# Editing a minibinder against a Brevundimonas peptidase C39-like protein

A methionine sits beside two aspartates on one strand of the target, a peptidase C39-like domain-containing protein from Brevundimonas, putting a greasy side chain right next to negative charge. A helical, 77-residue minibinder is modelled over this spot. All structures and outcomes here are computed, so every effect on binding is a prediction.

Target sequence: MTELRGFPVYQQATDNSCWAATARAVLNYYGAGGGAVYASDQALGVAWQTASPSANPSHADINVQQSAAGALLDLGVNNAMDDAALPTWDEIVQQIDQGFPMLTIISGQPLAPGQARNPAAQQGHWMVIVGYQVIEGQQALIVMDPSYGRDFEYKQFDPAVCGPFPQGTPTQYWQNTSYLDPPAAAARLETPKSDS

Starting binder: MLEKLKKILKELKTKLRSKKFKEKKSKKERQDIYERYSAVSYIVANNPDGNFSDEELKSILENLEVVIKVVKKVFFA

Folding the sequences together gives this model.
Amino acid sequence: MTELRGFPVYQQATDNSCWAATARAVLNYYGAGGGAVYASDQALGVAWQTASPSANPSHADINVQQSAAGALLDLGVNNAMDDAALPTWDEIVQQIDQGFPMLTIISGQPLAPGQARNPAAQQGHWMVIVGYQVIEGQQALIVMDPSYGRDFEYKQFDPAVCGPFPQGTPTQYWQNTSYLDPPAAAARLETPKSDS
Amino acid sequence: MLEKLKKILKELKTKLRSKKFKEKKSKKERQDIYERYSAVSYIVANNPDGNFSDEELKSILENLEVVIKVVKKVFFA
Repeated sequence: MTELRGFPVYQQATDNSCWAATARAVLNYYGAGGGAVYASDQALGVAWQTASPSANPSHADINVQQSAAGALLDLGVNNAMDDAALPTWDEIVQQIDQGFPMLTIISGQPLAPGQARNPAAQQGHWMVIVGYQVIEGQQALIVMDPSYGRDFEYKQFDPAVCGPFPQGTPTQYWQNTSYLDPPAAAARLETPKSDS
Repeated sequence: MLEKLKKILKELKTKLRSKKFKEKKSKKERQDIYERYSAVSYIVANNPDGNFSDEELKSILENLEVVIKVVKKVFFA
């Protein structure tokens, strides 16, 4: 089992603020806010609006679905690679073992024939992959799902479909994965300890 | 054609996510290459039958050529 040490668990404050909860979890984990802690979805939205003041709808309107990836880009986690291709287990293991979370957006509907996966999507449910585990030979993902506020959630590893672990009918479908590198300041803090 | 393209993208992804690539390329250069990779990956993932429009084919060729050239300079120079 590998799980990101110190990654926070946040419940979204409103029906449509999963993007703000996931973005602030990543930012607070990496310390990219210059030591600032985004203590609420609203604080994250206000900070993003300040950084990008001509946004419409306003980023401070947290009950409007917006892009967690866009918030990260503008607020300092700006060295990410988006991939519409589904992650492999080995790719997830590689990212998590380095200490790097993976931002994902999932849809409540299967993609219709001919419907594109959209790396710029704002419509859907945002989650963060923060760990992985093999339990009785079955691969599981450990996620911060902002629908829940008490602990990380376990999901079946199925790159096409996201469902509850160990068994459950999947109702959600992967749209995009952002492979998140730490910001430069956080990378220096994550370097193996020097004795200085 | 589709399976070849998927294989090329997978091989490029491994290199683009490597420590060597991240050390050799600036943040701005990496962001440009990542956006080009992402554009191709988006088109491939959303055309499972391998039937690309003329606009999609043009985008694949233009972006992939740039990504391959940059990867070759880093890994085979």

The strand is the target's M81, D82 and D83. The binder's first helix brings K13, L16 and R17 against M81, while its third lays Y34, Y37, S38 and S41 along the strand and continues toward the target's A116–P119 loop. Edits always refer to the binder.

## K22Q

With K22Q, predicted affinity rises. K22, in the second helix, forms a salt bridge with the target's D181, which the neutral glutamine only grazes. The contacts do not explain the gain, though the bridge appears dispensable. The edit is kept.

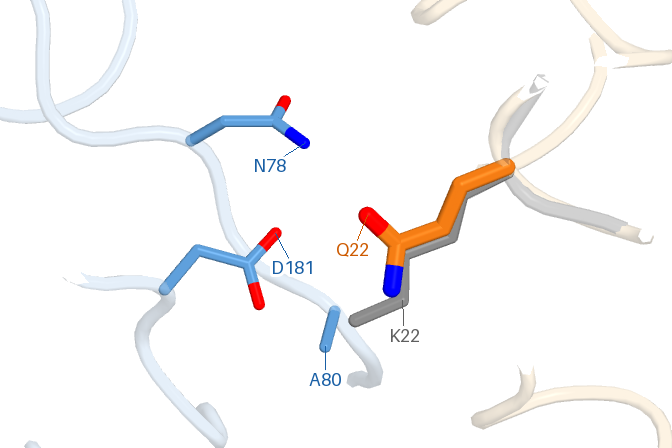
K22Q near target N78, A80 and D181, with the old side chain gray, the new one orange and target residues blue. Throughout, dashed lines are the polar contacts of just the one model drawn; some don't hold up in repeat predictions, and the text doesn't count them.

## K13E/Y34F/A45R

This candidate scores far below the best design so far and cannot be placed reliably. K13E puts an acid where lysine pairs with the target's D83 and E91, so repulsion is plausible. But Y34F also removes a hydroxyl near target N79–M81, and A45R adds bulk beside target A85, so the blame cannot be assigned.

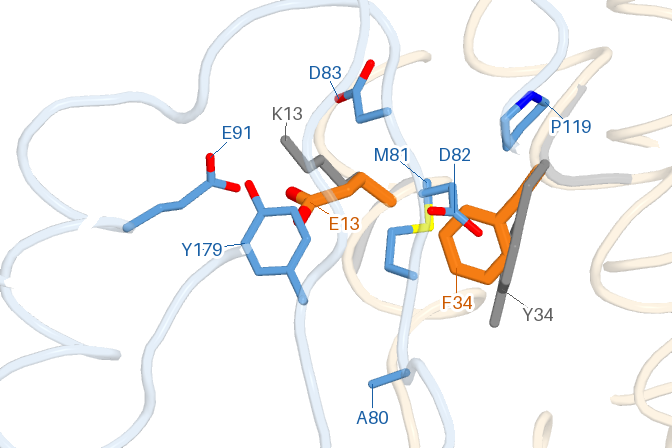
K13E and Y34F laid onto the earlier pose, around target M81, D83, E91 and Y179.

## K13Y

Alone, K13Y is expected to reduce affinity sharply, and the binder's position becomes uncertain. Besides its salt bridges, K13 hydrogen-bonds to the target's Y179. Tyrosine, like glutamate, lacks the positive charge that this acidic patch probably needs.

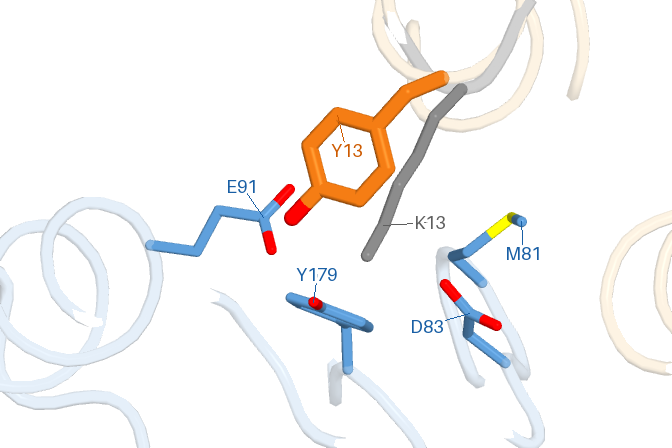
K13Y laid onto the earlier pose, with target M81, D83, E91 and Y179.

## R17V/K19P/Q31Y

The modelled interaction gets much weaker with R17V/K19P/Q31Y, and the binder shifts. R17 lies against the target's M81 and Y179 and hydrogen-bonds to Q95. The shorter valine loses M81, while its backbone bonds to target Q94 and Q95. P19 meets target Q98, and Y31 leans on N79. Lost arginine reach, a helix-disrupting proline or the added ring could each be responsible.

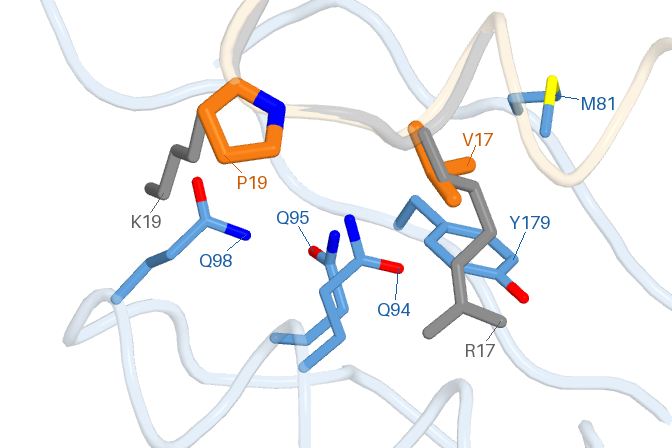
R17V and K19P near target M81, Q94, Q95, Q98 and Y179.

## S41W

S41W underperforms badly in silico, yielding no dependable complex. The serine hydrogen-bonds to the target's D83, and a bulky indole probably cannot fit the same space.

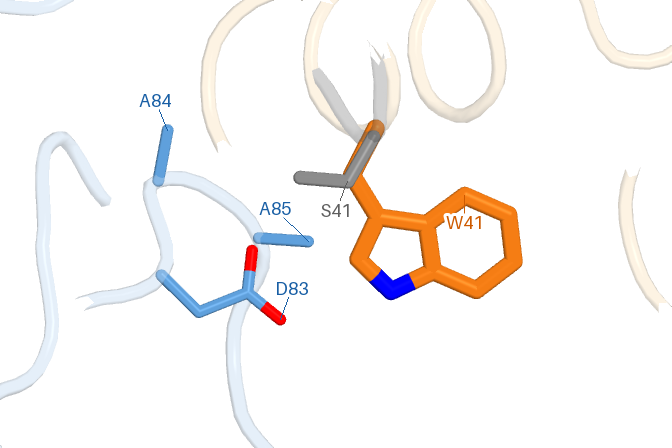
S41W laid onto the earlier pose, beside target D83, A84 and A85.

## S38H

Predicted affinity falls steeply with S38H, and no clear binding mode emerges. S38 only brushes the target's D82 and D83, but its smallness may matter: a ring here could hold the helix off the strand.

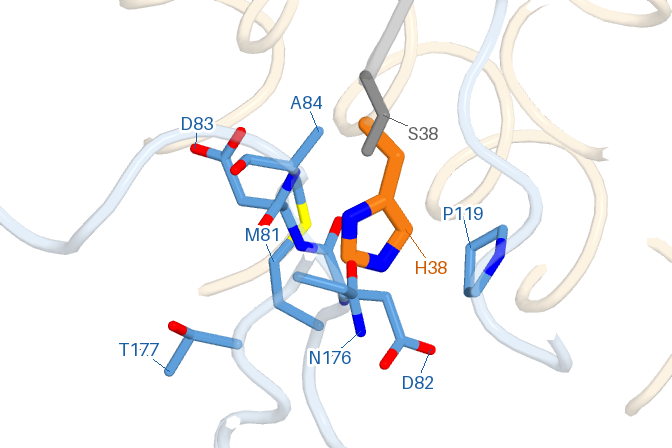
S38H laid onto the earlier pose, facing target M81 through A84.

## S41E

S41E also scores far lower, with no trustworthy placement. It replaces a hydrogen-bond donor to the target's D83 with a longer, like-charged group. Together with the tryptophan result, this suggests that position 41 needs something small that complements the aspartate.

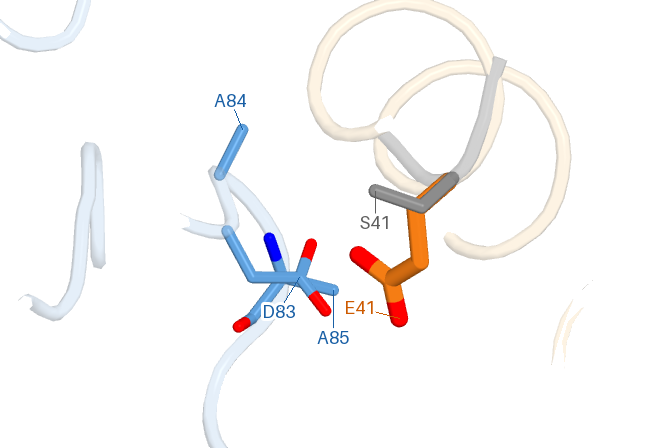
S41E laid onto the earlier pose, beside target D83, A84 and A85.

## Y34E/S38G/S59E

This combination is expected to reduce affinity greatly, and the docking is unresolved. Y34E removes the ring covering the target's N79, A80 and M81, while glycine at 38 may loosen the helix. S59, in the fourth helix, has no lasting contact to lose. None of these effects is isolated.

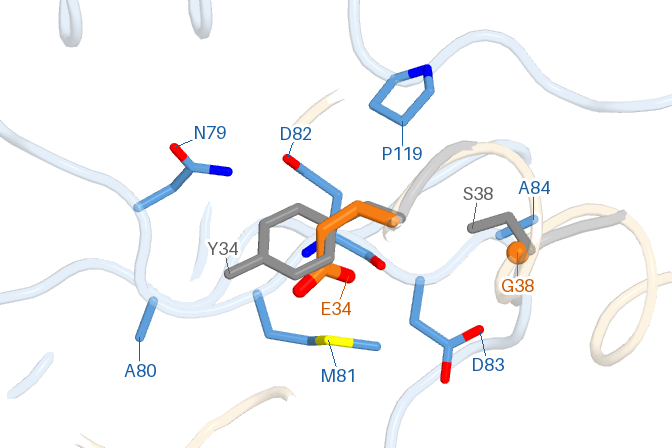
Y34E and S38G laid onto the earlier pose, along target N79 through A84.

## Y37L

With Y37L, the modelled interaction gets far weaker and loses its defined geometry. Y37 spans the target's M81 and D83. Leucine suits methionine chemically, but lacks the reach and polar tip that presumably let tyrosine serve both. The best design so far still carries only K22Q.

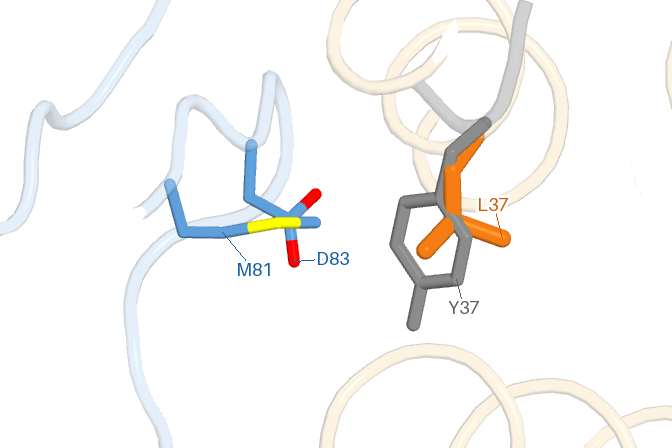
Y37L laid onto the earlier pose, with target M81 and D83.

## A45V

A45V outperforms the best design so far in silico. Near the end of the third helix, alanine scarcely reaches the target's A85, whereas valine nestles against both A84 and A85. The extra methyl groups probably fill a small nonpolar gap. The edit joins K22Q.

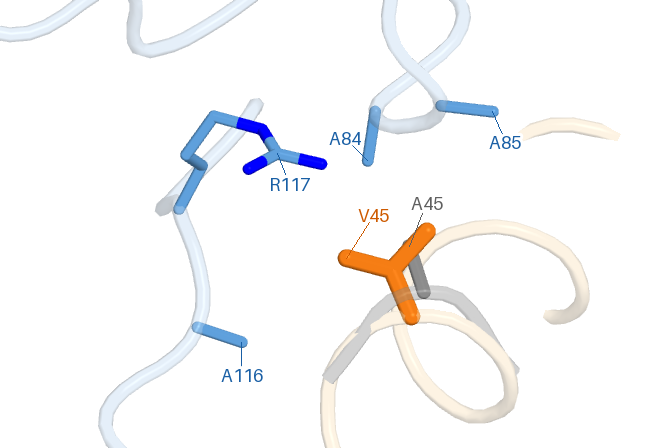
A45V near target A84, A85, A116 and R117.

## T14K/Y42K/N46S

Predicted affinity rises again with T14K/Y42K/N46S. Position 14 has no persistent target contact either way. K42 keeps the tyrosine's contact with target P119 but drops A84, and S46 gives up a hydrogen bond to the A116 backbone, merely skimming that loop. The binder shifts, and its R30 gains a hydrogen bond to target N78. Slimmer side chains may let it settle differently, but no single edit can be credited. All three are carried forward.

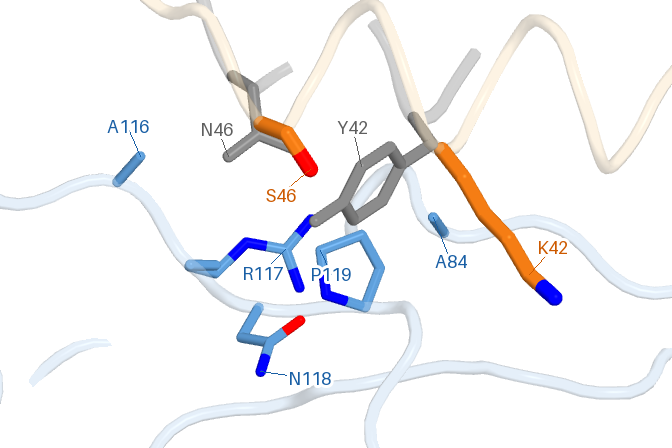
Y42K and N46S beside target A84 and A116 through P119.

## K19E

K19E leaves predicted affinity essentially unchanged. The lysine has no regular partner, and the glutamate touches the target's A184. The binder's K27 also gains a hydrogen bond to the backbone of target L73. Neither brings a clear benefit, and the edit is not kept.

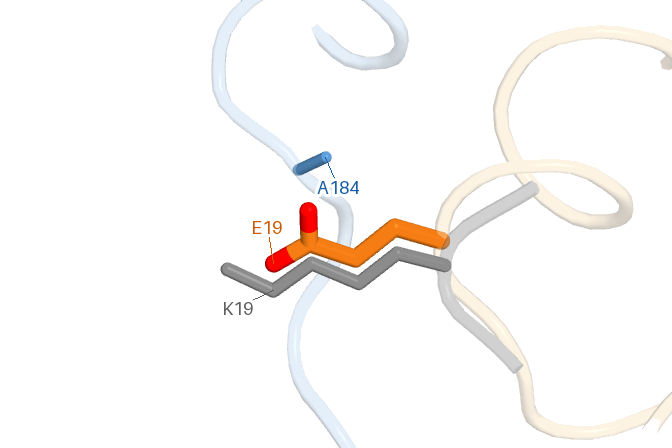
K19E beside target A184.

## K19E/Y37F/D54S

This candidate scores far below the best design so far. F37 still covers the target's M81 and D83 but cannot hydrogen-bond to the aspartate. The binder moves, losing its R30 bond to target N78 and its Y34 contact with A80, while E19 makes a backbone hydrogen bond with target Q98. Since K19E alone is neutral and position 54 stays clear of the target, the missing hydroxyl is the likeliest cause.

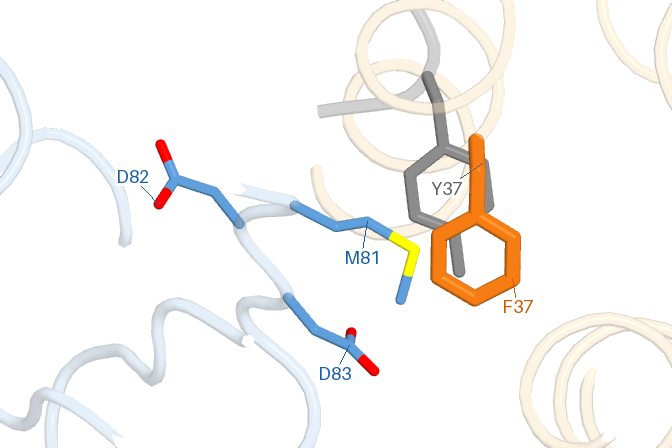
Y37F with target M81, D82 and D83.

## Q31V

Q31V is expected to reduce affinity substantially. Glutamine only grazes the target's L73; valine rests against N79 in a shifted complex, where the binder's R30 again loses target N78. Both valine and the earlier tyrosine contact N79 in displaced poses, so hydrophobic residues here may draw the helix out of place.

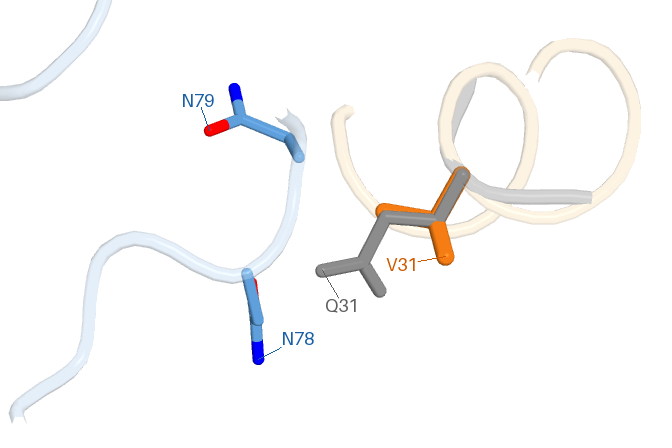
Q31V near target N78 and N79.

## K4E/K6E/Y37F

The modelled interaction gets much weaker with K4E/K6E/Y37F. Positions 4 and 6 stay off the interface, although added negative charge could matter near an acidic site. F37 again loses the bond to target D83, and the same neighboring contacts change as in the previous Y37F candidate. That repetition points toward the hydroxyl without isolating it.

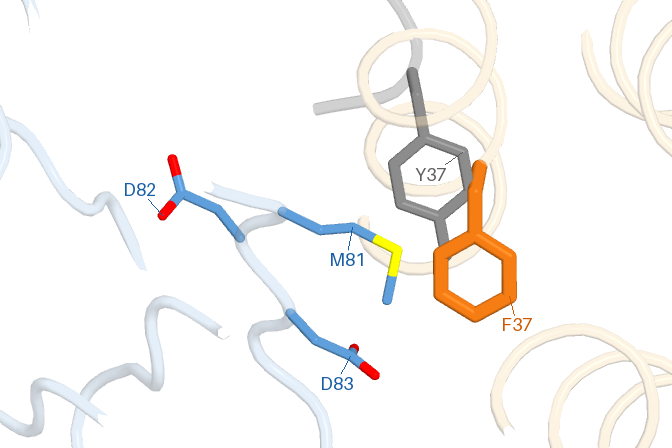
Y37F against target M81, D82 and D83.

## D54S

On its own, D54S scores about level with the best design so far and is not kept. Neither residue engages the target from this spot in the fourth helix. This strengthens the case against Y37F in the earlier combination.

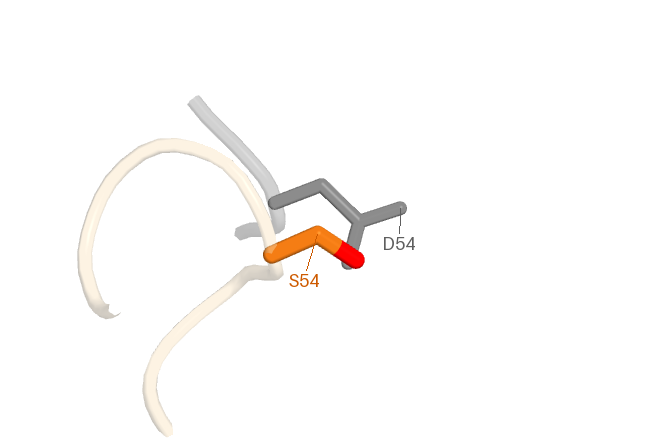
D54S, with no target residue close enough to be drawn.

## The resulting design

The overall best carries T14K/K22Q/Y42K/A45V/N46S. It far outperforms the start in silico, with a confidently modelled interface.

Final binder: MLEKLKKILKELKKKLRSKKFQEKKSKKERQDIYERYSAVSKIVVSNPDGNFSDEELKSILENLEVVIKVVKKVFFA

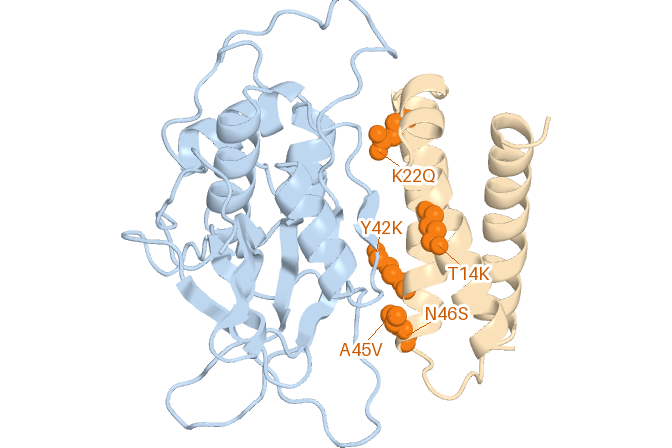
The final complex, with the target pale blue, the binder pale orange and side chains that differ from the start as orange spheres.

## What this target wants

The predictions favor surrounding the target's D83 with a positive charge at binder position 13, which also reaches E91, a tyrosine with its hydroxyl at 37, and a small hydrogen-bond donor at 41. The target's M81 is covered by the binder's L16, R17, Y34 and Y37, though only the last of these is tested alone.

Toward the edges, the models favor serine over histidine at 38, glutamine at 22 and 31, and a compact hydrophobic residue at 45 against target A84 and A85. The binder's R30 bond to target N78 accompanies the preferred pose, and lysine at 42 and serine at 46 are accommodated together.

The edits to avoid, on these predictions, remove the positive charge at 13, add bulk at 38 or 41, put an acid opposite D83, or replace Y37 or Q31 with a nonpolar side chain.